# Designing a minibinder for a Stage 0 sporulation protein A homolog

The target is a Stage 0 sporulation protein A homolog from Pseudobacteroides, or possibly one domain of it.

Target sequence: MYSIILISNDNFGNSLKKELRKRKFKMFFSSKPKPGLDKAKTKRPDILIINYVFKGSFMLFDMIKEIRSDSTLKNSLVFILSENKDEFDKVLAIELGADEYMVKPVDINQILFKLKCLLRYKKNILH

Starting binder: GMTPEERARAEAVRDEFLRAKAAGELKALGQKLKGQFKSHESQERMVENLRELLSAEDFRALRRALAMA

In silico complex, binder last:
Amino acid sequence: MYSIILISNDNFGNSLKKELRKRKFKMFFSSKPKPGLDKAKTKRPDILIINYVFKGSFMLFDMIKEIRSDSTLKNSLVFILSENKDEFDKVLAIELGADEYMVKPVDINQILFKLKCLLRYKKNILH
Amino acid sequence: GMTPEERARAEAVRDEFLRAKAAGELKALGQKLKGQFKSHESQERMVENLRELLSAEDFRALRRALAMA
């Protein structure tokens, strides 16, 4: 059973949380990035989903770097859901260590498909 | 718009960036500049001011240097 922390501050995140629980994921939640990362370091989720509206890109970039530098989170999957469609910022987020970056609006079924693909890839590497 | 003080600060950073780019030292510049910002908000404000003073290519290189720092 895979665990997910969802860091989210909108109604789409509430809908996504409900759908992920139906799919038997163990769910953790935070409405804010810093408390969310603190909780993630304790709960050690397999996946971090970040659906948060930042005031600019540098806070997101620093958050990704913090995850990748943390001994308990550096191997967790990092999935970004963002309003920011700037391709340069998307590429930077991936380069800094995000595993997926989707630009909203996005269908929940697309998110579930990408999660399943990333988890299958992670499982195959660990074998 | 920028105040005269904000413009002077942004022009100094632009000049420092151009020197660092010519010297191949953008990584060191990014680290130096990031250490000077007290908040992400002040970093975002400085970067936005520099958008007006740099070419699109140079602006992207500056943002990358800061992001990677």

Every structure and outcome here is computed by a prediction model, and no binding has been measured.

## R60A

What happens when Arg60, in the binder's fourth helix, is cut back to alanine?

Prediction: The mutant is predicted to bind more tightly and becomes the parent sequence. Both residues rest against the target's Phe88, so the long, charged side chain seems unnecessary beside this ring. The contacts alone do not explain the gain.

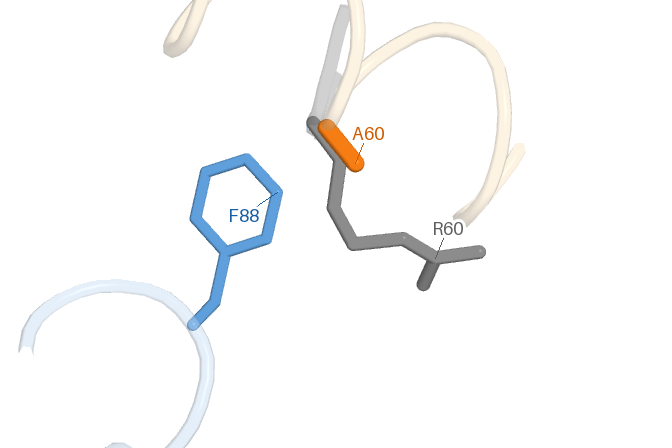
R60A beside target Phe88, with the old side chain gray, the new one orange and the target blue. The close-ups each come from a single predicted structure, whose polar contacts are dashed; only those that persist from model to model count as bonds in the text.

## E44S

How does serine fare in place of Glu44, in the binder's third helix?

Prediction: E44S is expected to hurt badly and is dropped. Glutamate lies against the target's Gly56 and Phe58 and hydrogen-bonds to the backbone of Ser57 and Phe58. Serine only grazes this stretch, probably because it is too short to reach.

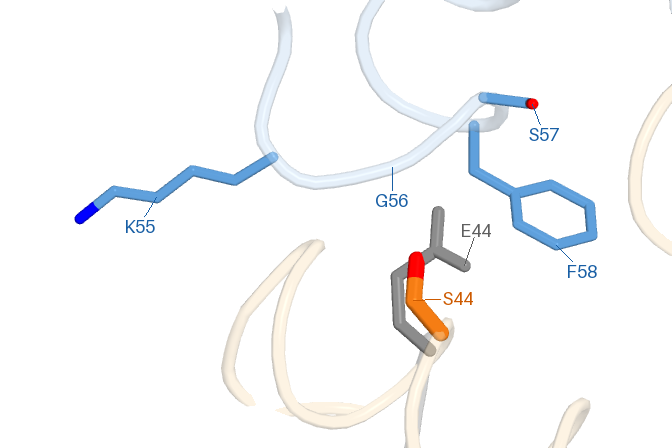
E44S with target Lys55, Gly56, Ser57 and Phe58.

## H40D

What follows if the binder's His40, also in the third helix, becomes aspartate?

Prediction: Much weaker binding is predicted, so the parent sequence stays. Histidine touches the target's Phe58 and Met59 and hydrogen-bonds to Asp62. Aspartate keeps only the Met59 contact and brings a negative charge near Asp62. A salt bridge gained between binder Glu41 and target Lys55 apparently cannot compensate.

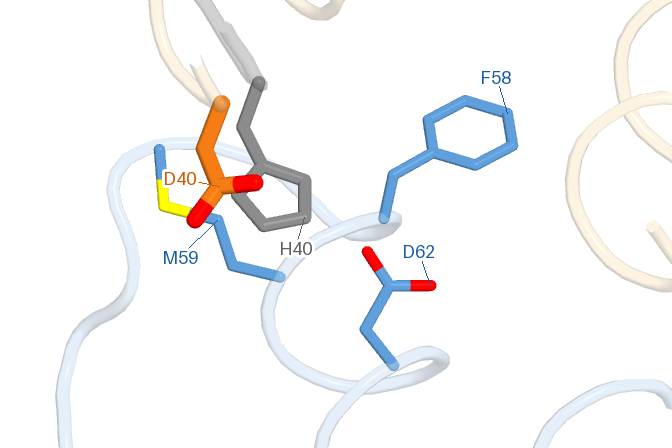
H40D with target Phe58, Met59 and Asp62.

## E44D

What is the effect of shortening the binder's Glu44 to aspartate?

Prediction: This replacement is predicted to be harmful, though less so than serine, and is not kept. Aspartate still meets the target's Gly56 and bonds to the Ser57 backbone, but loses its hold on Phe58. With the charge unchanged, reach is the likely difference.

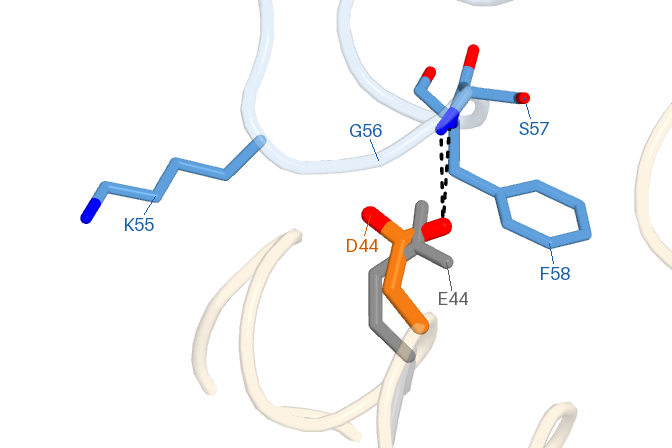
E44D with target Lys55, Gly56, Ser57 and Phe58.

## H40Y

How does the binder respond to tyrosine in place of His40?

Prediction: H40Y is expected to help, and it joins R60A in the parent sequence. Tyrosine preserves histidine's contacts with the target's Phe58 and Met59 and its hydrogen bond to Asp62, while also lying against Asp62. The larger ring may cover this patch more fully.

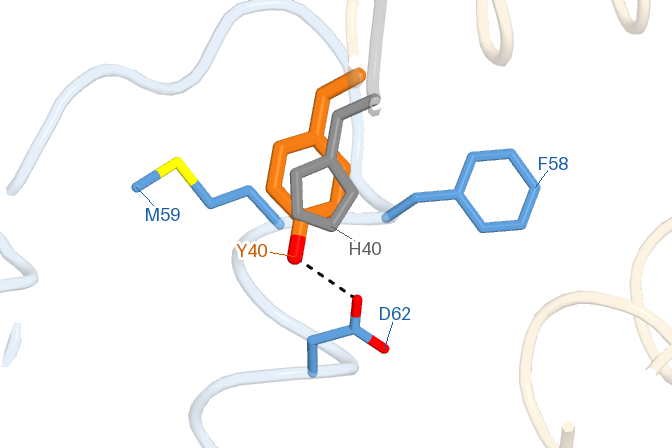
H40Y with target Phe58, Met59 and Asp62.

## L66A

What does alanine do in place of Leu66, in the binder's fourth helix?

Prediction: The mutant is predicted to bind more weakly and is set aside. Alanine still touches the target's Phe58, as leucine does, but a lone methyl group presumably buries less of that hydrophobic ring.

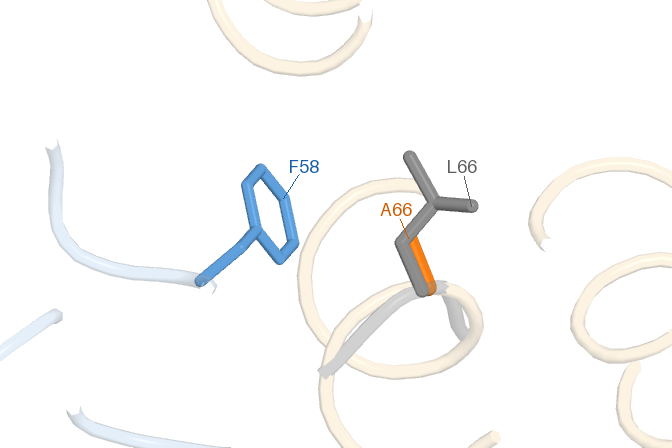
L66A beside target Phe58.

## Y40E

What happens when the binder's Tyr40 becomes glutamate?

Prediction: Y40E is predicted to be very harmful, and tyrosine stays. Glutamate touches the target's Met59 but gives up Phe58 and the hydrogen bond to Asp62, whose negative charge it now approaches. As with aspartate, lost ring contact and repulsion may both contribute. Binder Ala67 gains a contact with target Leu92, to little apparent benefit.

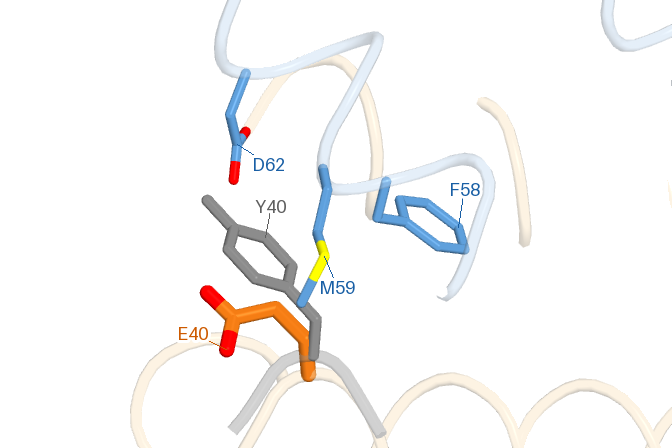
Y40E with target Phe58, Met59 and Asp62.

## A67S

How does serine compare with Ala67, at the end of the binder's fourth helix?

Prediction: The replacement is expected to hurt and is discarded. Serine retains alanine's contact with the target's Phe61 and its backbone hydrogen bond to Lys65, and also touches Leu92. Nothing is visibly lost, though a polar hydroxyl may sit poorly among these hydrophobic residues.

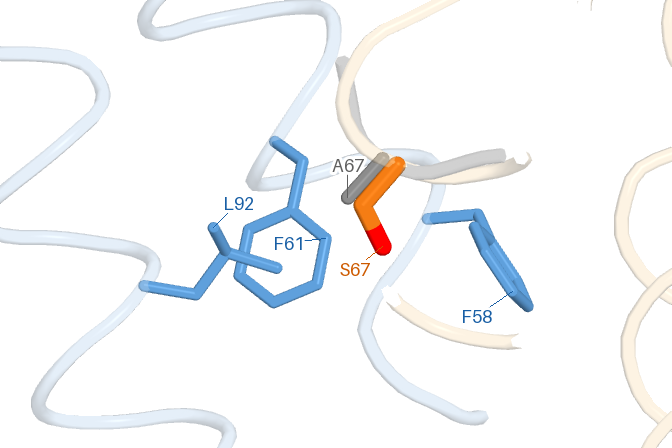
A67S with target Phe58, Phe61 and Leu92.

## K34I

What comes of replacing Lys34, in the binder's second helix, with isoleucine?

Prediction: Binding is predicted to weaken, so lysine remains. It forms a salt bridge with the target's Asp62 while lying near the like-charged Lys65. Isoleucine makes no lasting contact with the target, which suggests that the bridge is worth more than the repulsion costs.

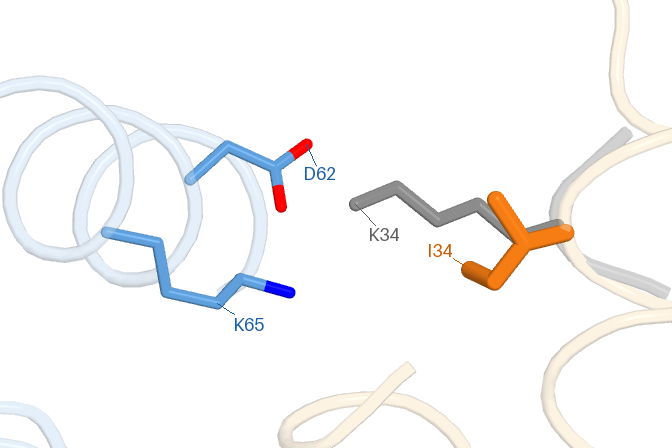
K34I with target Asp62 and Lys65.

## E41K

What if the charge of Glu41, in the binder's third helix, is reversed?

Prediction: E41K is predicted to be harmful and is not carried forward. In the parent sequence, glutamate forms a salt bridge with the target's Lys55. Lysine cannot pair with another positive group and finds no stable partner on the target, which probably accounts for the loss.

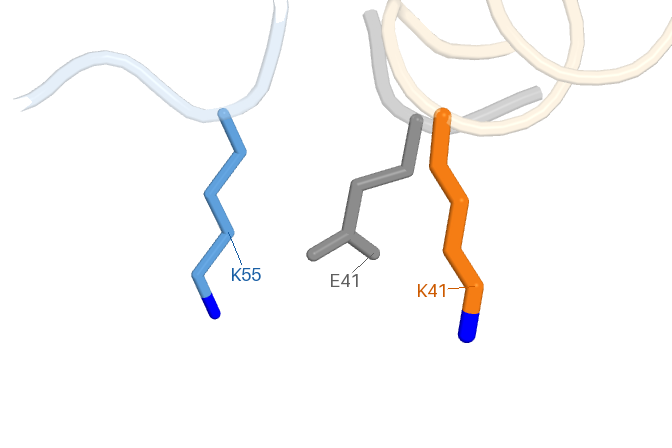
E41K beside target Lys55.

## Y40V

How does valine fare in place of the binder's Tyr40?

Prediction: This mutant is predicted to bind far more weakly and is dropped. Valine touches the target's Phe58 and Met59 but loses Asp62, despite new contacts elsewhere from binder Glu41 to target Met59 and binder Ala67 to target Leu92. Since valine is uncharged, repulsion cannot explain every loss at position 40. A ring that hydrogen-bonds to Asp62 appears to be what matters.

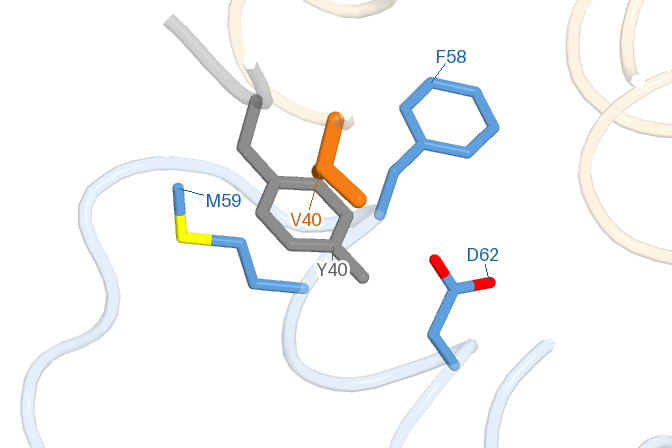
Y40V with target Phe58, Met59 and Asp62.

## R64I

What is the effect of isoleucine in place of Arg64, in the binder's fourth helix?

Prediction: R64I is predicted to be harmless but no real improvement, so the parent sequence is unchanged. Arginine's salt bridge with the target's Glu95 gives way to a hydrophobic contact with Phe88. The two interactions may be of similar value.

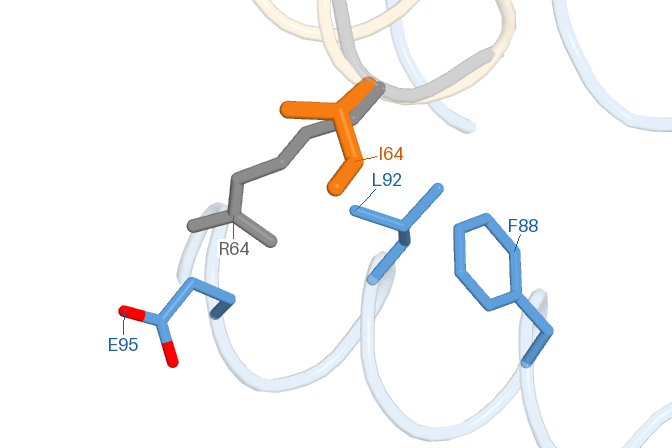
R64I with target Phe88, Leu92 and Glu95.

## R63H

What happens when Arg63, in the same binder helix, becomes histidine?

Prediction: The replacement is expected to hurt and is left out. Arginine lies against the target's Phe88 and forms salt bridges with Asp86 and Asp89. Histidine keeps Phe88 and adds Phe58 but bridges to neither aspartate, probably because it is shorter and mostly uncharged.

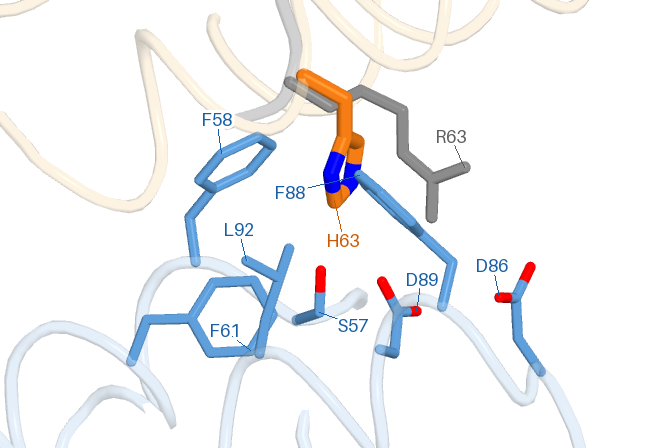
R63H near target Phe58, Asp86, Phe88 and Asp89.

## R64E

How does the binder fare with glutamate in place of Arg64?

Prediction: The mutant is predicted to bind more weakly, and arginine stays. Glutamate touches the target's Leu92 but turns the salt bridge with Glu95 into a meeting of like charges. Isoleucine loses that bridge without a net penalty, so repulsion is a plausible cause here.

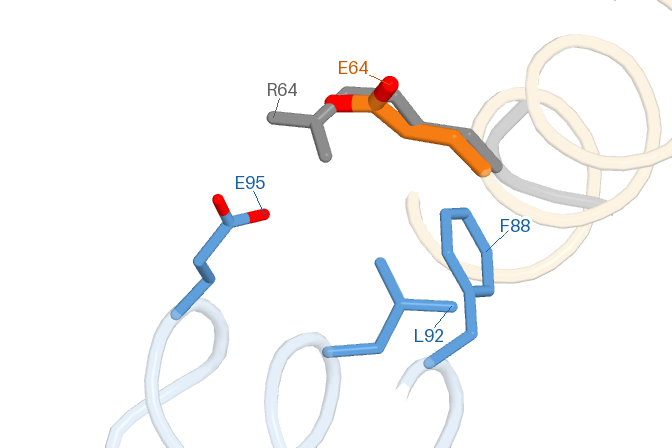
R64E with target Phe88, Leu92 and Glu95.

## E44W

What does tryptophan do in place of the binder's Glu44?

Prediction: E44W is predicted to be harmful and is not adopted. The large ring lies along the target's Lys55 and Gly56, but the Phe58 contact and the hydrogen bonds to the Ser57 and Phe58 backbone disappear. Together with serine and aspartate, this suggests that the site needs both reach and a hydrogen-bond acceptor.

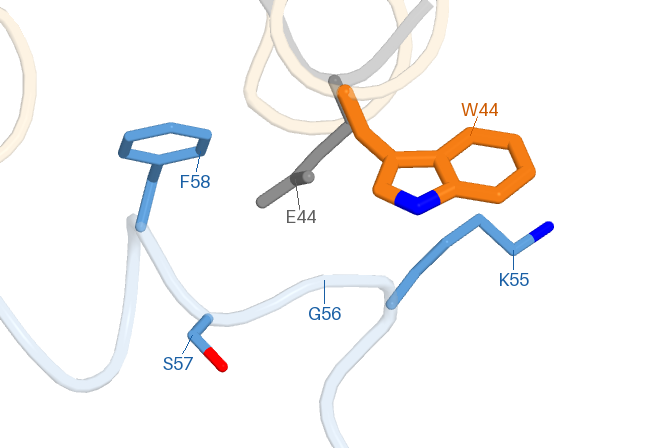
E44W with target Lys55, Gly56, Ser57 and Phe58.

## R63K

What follows if the binder's Arg63 is exchanged for lysine?

Prediction: Tighter binding is predicted, and R63K enters the parent sequence. Lysine gives up the salt bridge with the target's Asp86 but keeps the one with Asp89 and the Phe88 contact. It also touches Phe58 and hydrogen-bonds to Ser57, while binder Arg64 settles against Phe88. Histidine reaches Phe58 too, so the advantage probably lies in combining that contact with a positive, hydrogen-bonding tip.

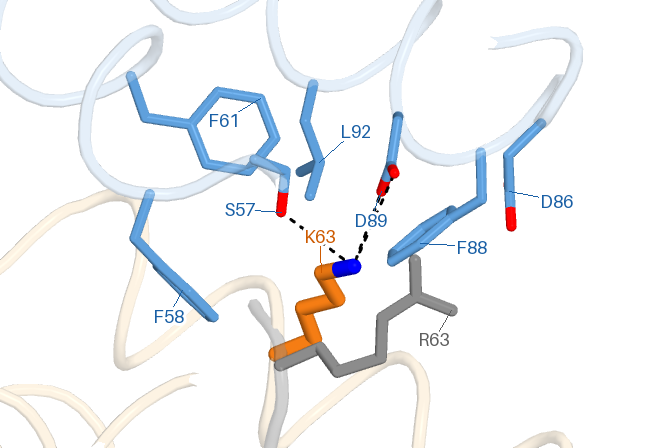
R63K near target Ser57, Phe58, Asp86, Phe88 and Asp89.

## A69R

What happens when Ala69, in the binder's terminal loop, becomes arginine?

Prediction: A69R is expected to hurt and is not kept. Either residue hydrogen-bonds through its backbone to the target's Lys65, and binder Met68 gains a contact with target Glu95 in the mutant. These contacts leave the loss unexplained.

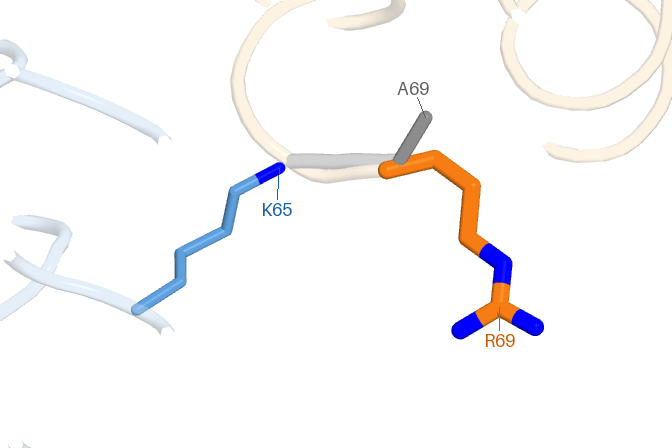
A69R beside target Lys65.

## The final design

The best design carries H40Y, R60A and R63K. It is predicted to bind much more tightly than the starting binder, and its interface is modelled with confidence.

Final binder: GMTPEERARAEAVRDEFLRAKAAGELKALGQKLKGQFKSYESQERMVENLRELLSAEDFAALKRALAMA

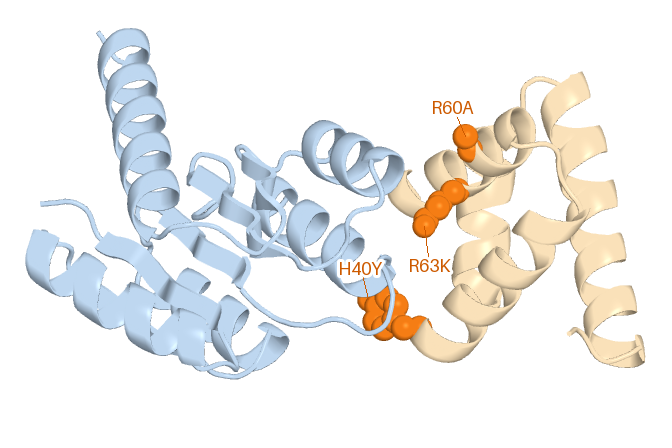
The final complex, with the target pale blue, the binder pale orange and the side chains that differ from the start as orange spheres.

## What the predictions favor

The target's Phe58 is the hub of the modelled interface, touched by binder residues 40, 43, 44, 47, 63 and 66. Binder position 40 favors a ring that can hydrogen-bond to the target's Asp62, with tyrosine ahead of histidine. Position 44 favors glutamate, which reaches the target backbone at Ser57 and Phe58. Position 66 prefers leucine's hydrophobic bulk to alanine, while small, nonpolar alanine does well at 60 and 67, against the target's Phe88 and Phe61.

Around this core, the predictions favor complementary charges: binder Lys34 with target Asp62, binder Glu41 with target Lys55, and binder Lys63 with target Asp89. Position 64 accepts either arginine, paired with the target's Glu95, or hydrophobic isoleucine.

The costliest replacements in the binder are acids or valine at 40 and serine at 44. The predictions also argue against aspartate or tryptophan at 44, isoleucine at 34, lysine at 41, histidine at 63, glutamate at 64, serine at 67 and arginine at 69.